# Mutating a minibinder against a bacterial RelE/StbE family toxin

The target is a bacterial RelE/StbE family addiction module toxin.

Target sequence: MYEVMTTKHFDKRLAGLPVNLQKRIVGKILEVAADPYAPNNNLKKLQGTQGYRLRVGDWRIIYELQDERLVMLVLEIDSRGGIYK

Starting minibinder: RRRPAEELTEDELYAEFVKLVVRFREDLERLAERGGLRGLRRIARRTFSLLMIYVALPRSERRAFYAEFARAHERGAGAAFLERARRRARRR

Structure prediction before any mutation:
């Protein structure tokens, strides 16, 4: 299981979301951290970076995997189309 | 902020727990900045683990986990609590 680290920016944005959405996002991050390379239709490798995008409903979570350290670094959360700025 | 955990619904409990984790992280980052303690910044980046542990617990255990963390945080022992919780979670 990969250890999850987060940015302060991500933590603050997550805490501002409706509770049911927060729980869904936390649960999906836990699933990815448990087996980051398992098949998952909601994941996409971002070209030209070490980053990945996880989709949860209308939200996208940007993260990186540091395989040598077994770390999942969660960087950003954003809504599709910027609706929830 | 000072409502007893027993009076909160499950959703309210989760929301209060998240607020406490965010405040804990902010406290660690202030201490690291003021004292130049790089180790505290590393701990701050791992505070999300408290949320992951919380959601993985059986519902019957979540109120106690929140109450224990809240007490530890008030006493300045939040980092020790985090390390114990992470160690216990890895043994599962």
């Amino acid at each position: 299981m990969y250890e999850v680290m987060t940015t302060k920016h991500f933590d603050k944005r997550l805490a501002g979301l409706p509770v049911n959405l927060q729980k869904r996002i936390v649960g999906k991050i836990l699933e990815v951290a448990a087996d980051p390379y398992a098949p998952n239709n909601n994941l996409k490798k971002l070209q030209g970076t070490q980053g990945y995008r996880l989709r949860v409903g209308d939200w996208r979570i940007i993260y990186e995997l540091q395989d040598e350290r077994l770390v999942m670094l969660v960087l950003e959360i954003d809504s599709r189309g910027g609706i929830y700025k | 902020r000072r409502r007893p955990a027993e009076e909160l619904t499950e959703d309210e409990l989760y929301a209060e727990f998240v607020k406490l984790v965010v405040r804990f992280r902010e406290d660690l980052e202030r201490l690291a900045e003021r004292g130049g303690l790089r180790g505290l910044r590393r701990i701050a980046r791992r505070t999300f683990s408290l949320l992951m542990i919380y959601v993985a617990l059986p519902r019957s255990e979540r109120r106690a986990f929140y109450a224990e963390f809240a007490r530890a945080h008030e006493r300045g022992a939040g980092a020790a609590f985090l390390e114990r919780a992470r160690r216990r979670a890895r043994r599962r």

All structures and binding effects described here are predicted by computation, and none has been measured in a laboratory.

## p.Arg86His

Q: What happens when p.Arg86His shortens a side chain in the binder's fourth helix?

A: The result is a predicted loss. Binder Arg86 forms a salt bridge with target Glu3, whereas histidine, shorter and mostly uncharged, only rests against it. Among other shifts, the bridge from binder Glu26 to target Lys12 also disappears, so weaker charge pairing is a likely cause. The starting sequence remains the best design so far.

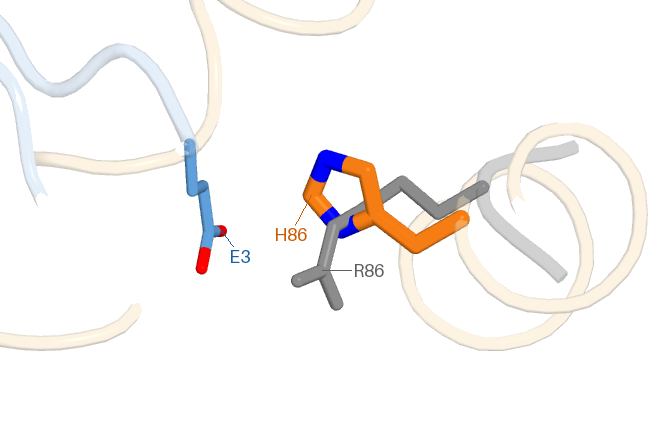
The site of p.Arg86His beside target Glu3, with the old side chain gray, the new one orange and target residues blue. Each close-up shows one of several predicted models, with close polar atoms joined by dashes; the text follows the consensus of the predictions, so the two can differ.

## p.Asp11Leu

Q: How does p.Asp11Leu, from acidic to hydrophobic, affect the binder through its first helix?

A: It brings a large predicted loss. Binder Asp11 lies against target Val19 and pairs with the positive charge of target Lys23. Leucine only grazes those two and target Asn20, apparently offering little in return for the salt bridge. The mutation is dropped.

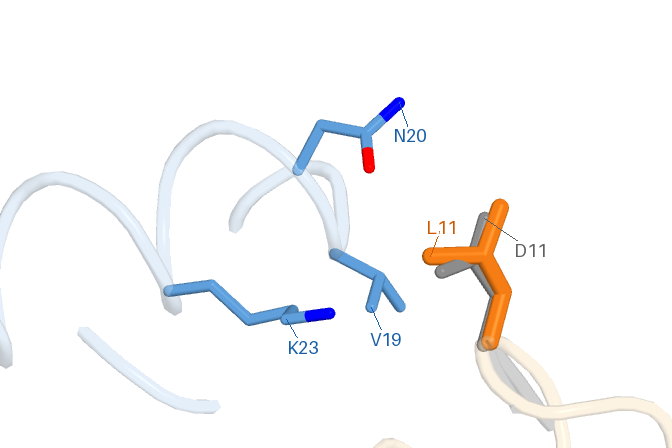
The site of p.Asp11Leu with target Val19, Asn20 and Lys23.

## p.Asp11Gly

Q: What if p.Asp11Gly removes that side chain altogether?

A: This is a predicted loss, though milder than with leucine. Glycine keeps no lasting contact with target Val19 or Lys23. Both replacements remove the negative charge, but the contacts do not explain why glycine costs less. Aspartate stays.

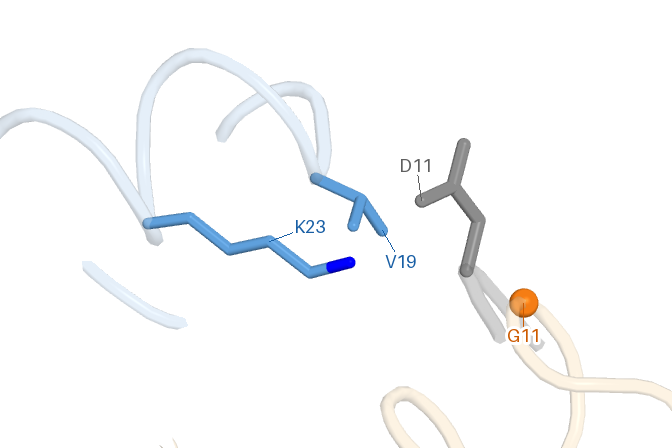
The site of p.Asp11Gly with target Val19 and Lys23.

## p.Arg25Ser

Q: How does the design fare with p.Arg25Ser, a small polar residue in the first helix?

A: A large predicted loss follows. Binder Arg25 makes hydrogen bonds to target Thr6, including its backbone, lies along target Thr7 and Lys8, and forms a salt bridge with target Asp11. Serine holds none of these contacts, probably because it lacks both reach and charge. Arginine is retained.

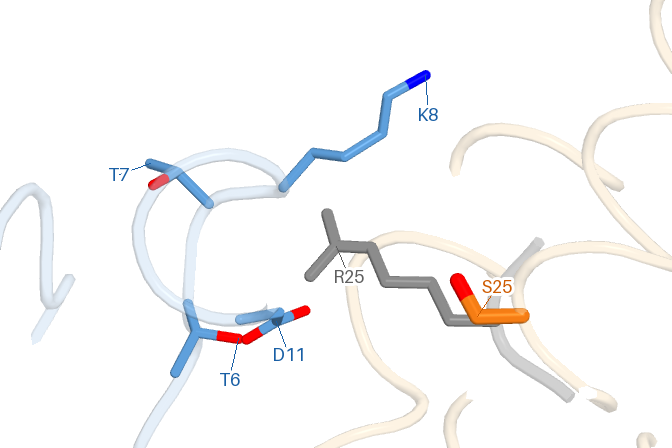
The site of p.Arg25Ser with target Thr6, Thr7, Lys8 and Asp11.

## p.Val55Trp

Q: What does p.Val55Trp do by placing a large aromatic residue in the second helix?

A: It gives a predicted loss. Binder Val55 sits against target Val26, while tryptophan meets target Lys23 and Leu30 instead. The compact valine seems to fit this spot better than the broad rings, and it stays.

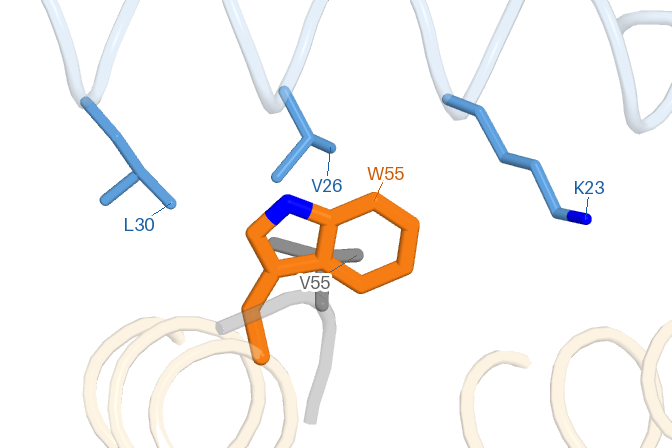
The site of p.Val55Trp with target Lys23, Val26 and Leu30.

## p.Val55Pro

Q: And what about p.Val55Pro at the same position?

A: The predicted loss is large. Proline gives up the contact with target Val26, although binder Val22 now touches target Asp11. Because proline cannot donate a backbone hydrogen bond, it may also distort the helix. It is not carried forward.

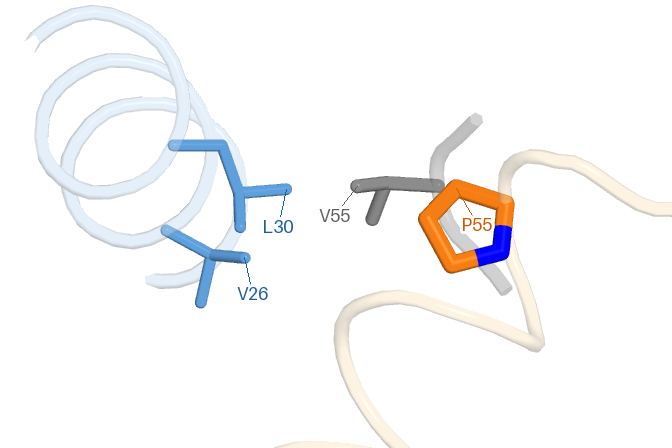
The site of p.Val55Pro with target Val26 and Leu30.

## p.Glu29Lys

Q: What follows when p.Glu29Lys reverses a charge in the first helix?

A: The design shows a large predicted loss. Binder Glu29 only brushes target Lys8, yet with lysine the binder can no longer be placed reliably on the target. Charges act at a distance, so attraction to target Lys8 may have become repulsion. Glutamate is kept.

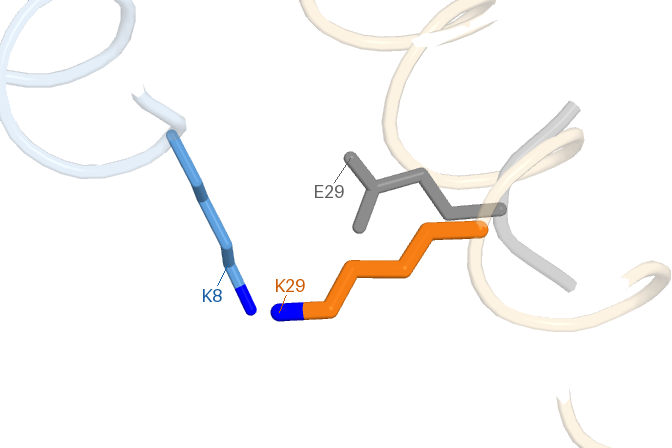
The site of p.Glu29Lys with target Lys8.

## p.Tyr14Lys

Q: How does p.Tyr14Lys, trading a first-helix ring for a flexible charged chain, compare?

A: It produces a large predicted loss. Binder Tyr14 covers target Val19, Gln22 and Lys23, while the lysine design has no dependable binding arrangement. It plausibly loses packing surface and brings a positive charge near target Lys23. The mutation is set aside.

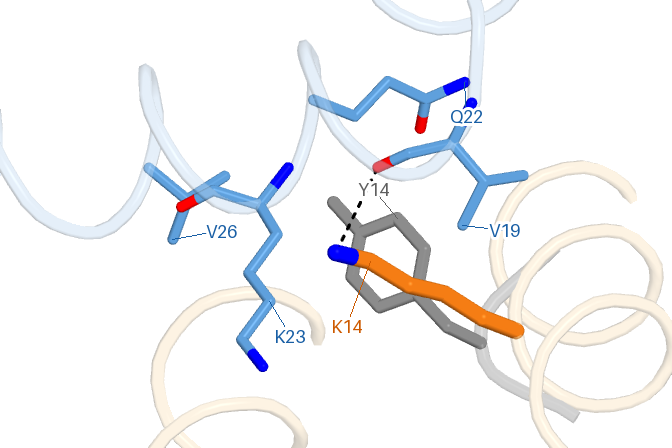
The site of p.Tyr14Lys with target Val19, Gln22, Lys23 and Val26.

## p.Arg25Ala

Q: Alanine is common in helices, so what is the effect of p.Arg25Ala?

A: The effect is a large predicted loss, with the binder's placement left uncertain. A methyl group cannot reproduce arginine's hydrogen bonds to target Thr6 or its bridge to target Asp11. Together with serine, this suggests that binder Arg25 is an anchor, and it remains.

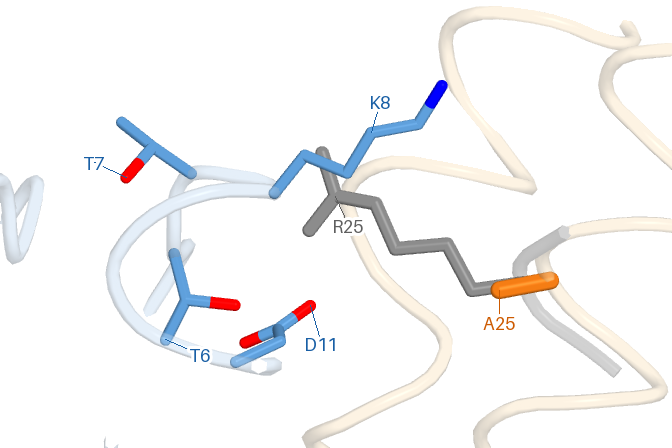
The site of p.Arg25Ala with target Thr6, Thr7, Lys8 and Asp11.

## p.Phe48Asn

Q: What happens when p.Phe48Asn puts an amide in the second helix?

A: A large predicted loss results. Binder Phe48 nestles among target Val4, Thr6, Phe10, Leu14, Val26 and Ile29, a mostly hydrophobic patch spanning strand and helices. With asparagine, no trustworthy complex emerges, presumably because a small polar group cannot fill that patch. Phenylalanine stays.

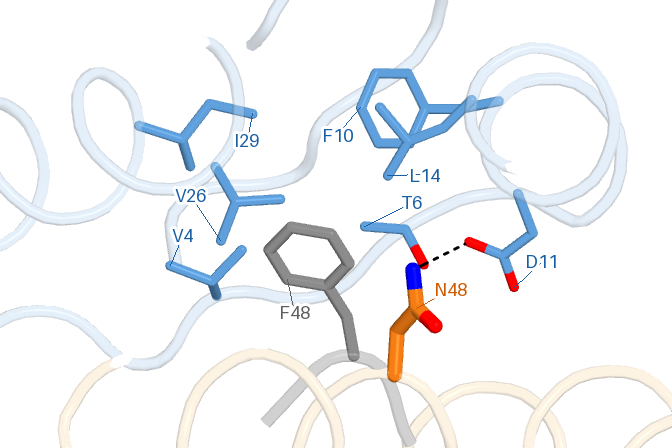
The site of p.Phe48Asn with target Val4, Thr6, Phe10, Asp11, Leu14, Val26 and Ile29.

## p.Leu51Lys

Q: One helical turn further along, what does p.Leu51Lys do?

A: It causes a large predicted loss. Binder Leu51 only skims target Leu14 and Val26, but lysine leaves the binding arrangement in doubt. Burying a charge beside these hydrophobic residues may be costly, or the binder's own packing may suffer. Leucine is retained.

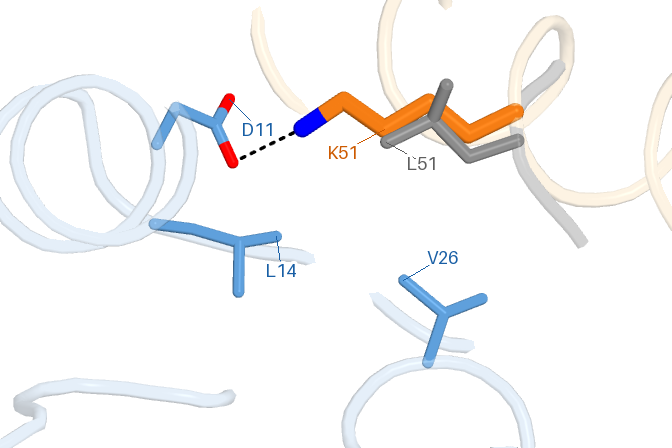
The site of p.Leu51Lys with target Asp11, Leu14 and Val26.

## p.Val55Lys

Q: How does lysine fare another turn along, in p.Val55Lys?

A: Here too the predicted loss is large. Lysine keeps valine's contact with target Val26 and adds target Gly27 and Leu30, while binder Asp11 slips off target Val19. Touching more residues probably cannot repay the cost of a charge on a nonpolar surface. The mutation is discarded.

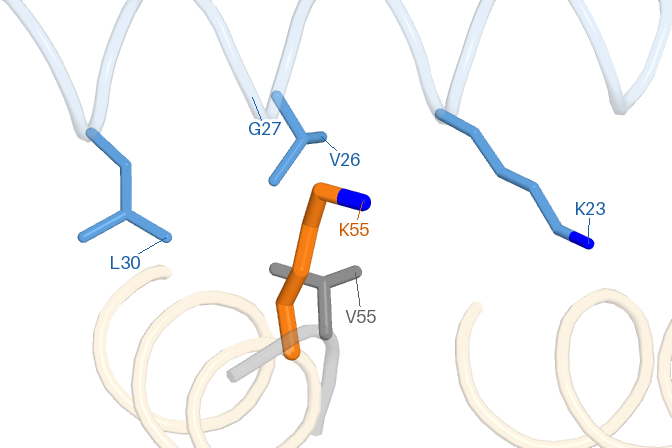
The site of p.Val55Lys with target Lys23, Val26, Gly27 and Leu30.

## p.Asp11Ile

Q: What comes of p.Asp11Ile, a branched hydrophobic residue in the first helix?

A: The outcome is a large predicted loss, and the complex cannot be modelled with confidence. Like leucine and glycine, isoleucine cannot replace the salt bridge to target Lys23, which again points to the value of the charge. Aspartate is kept.

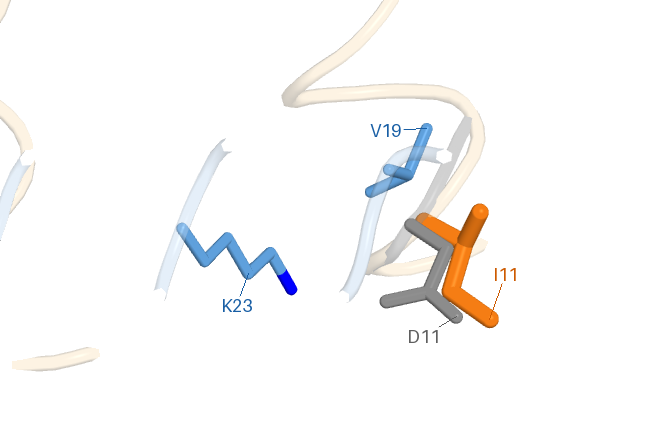
The p.Asp11Ile variant laid onto the earlier design's pose, with target Val19 and Lys23.

## p.Val18Leu

Q: What does one extra carbon in the first helix do in p.Val18Leu?

A: It leads to a predicted loss. Binder Val18 touches target Ala15, and leucine also reaches target Leu14, but binder Phe48 loses contact with target Ile29. The longer side chain may disturb how that ring sits. Valine remains.

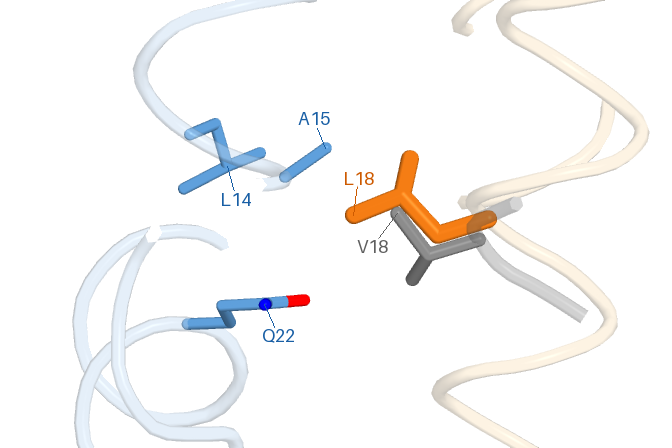
The site of p.Val18Leu with target Leu14, Ala15 and Gln22.

## p.Ala15Leu

Q: How does the design respond when p.Ala15Leu enlarges a residue one turn earlier?

A: It responds with a large predicted loss. Binder Ala15 lightly touches target Val19, and with leucine the binder has no reliable placement. There may be too little room, though the contacts do not establish this. The starting sequence is still the best design so far.

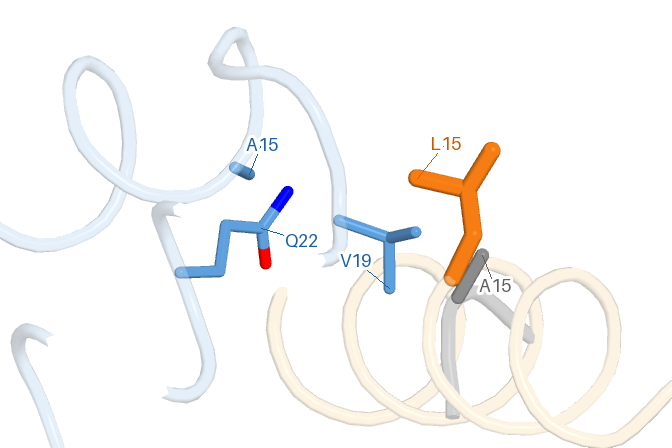
The site of binder mutation p.Ala15Leu with target Ala15, Val19 and Gln22.

## p.Tyr14Phe

Q: What happens when p.Tyr14Phe removes a hydroxyl group in the first helix?

A: This is a predicted gain. Phenylalanine keeps tyrosine's contacts with target Val19, Gln22 and Lys23 and adds target Val26. Along the helix, binder Ala15, Val18 and Val22 now settle against target Val19, Gln22 and Asp11, respectively. Given the lysine result, the site seems to favor a nonpolar ring, which may let the helix sit more snugly. This becomes the best design so far.

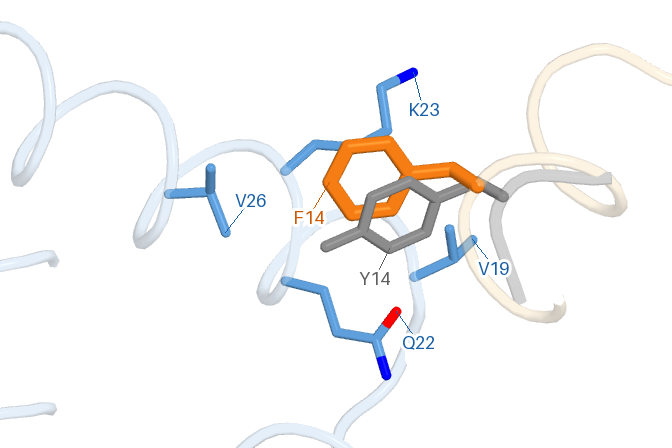
The site of p.Tyr14Phe with target Val19, Gln22, Lys23 and Val26.

## p.Met52Leu

Q: With binder Phe14 in place, what does p.Met52Leu do in the second helix?

A: It yields a predicted gain. Leucine touches target Val4 and Leu30 just as methionine does, and binder Arg46 comes near the like-charged target Arg69, so the contacts do not explain the result. Perhaps the less flexible leucine gives up less freedom on binding. The mutation is kept.

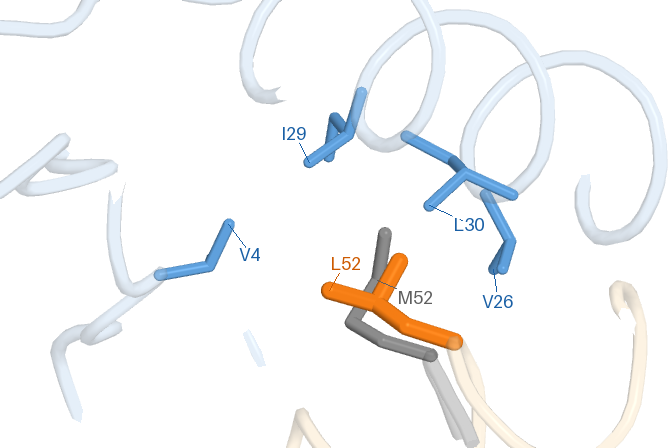
The site of p.Met52Leu with target Val4, Val26, Ile29 and Leu30.

## The resulting design

The best design overall carries p.Tyr14Phe and p.Met52Leu. It shows a large predicted gain over the start, and its interface is modelled with confidence.

Final sequence: RRRPAEELTEDELFAEFVKLVVRFREDLERLAERGGLRGLRRIARRTFSLLLIYVALPRSERRAFYAEFARAHERGAGAAFLERARRRARRR

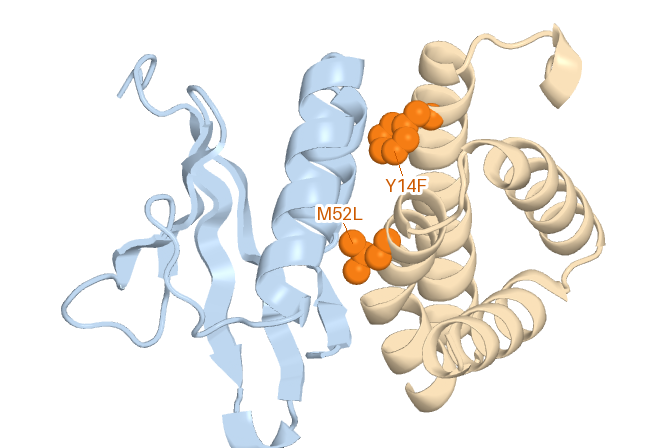
The whole final complex, with the target pale blue, the binder pale orange and the side chains changed by p.Tyr14Phe and p.Met52Leu as orange spheres.

## What this target wants from a binder

The predictions favor well-fitted hydrophobic side chains around target Val26. Binder Phe48 fills the central patch, with Leu51, Leu52 and a compact Val55 beside it. The binder's first helix adds a nonpolar ring at position 14 and small residues at 15 and 18.

Around this core, they favor complementary charges: binder Asp11 with target Lys23, binder Arg86 with target Glu3, and binder Arg25 with target Asp11, reinforced by hydrogen bonds to target Thr6. Near target Lys8, glutamate is preferred to lysine at binder position 29.

The predictions argue against removing these charges, placing lysine or asparagine in the hydrophobic patch, adding bulk at binder positions 15, 18 or 55, and putting proline at 55. Even a residue with little target contact can be costly to change.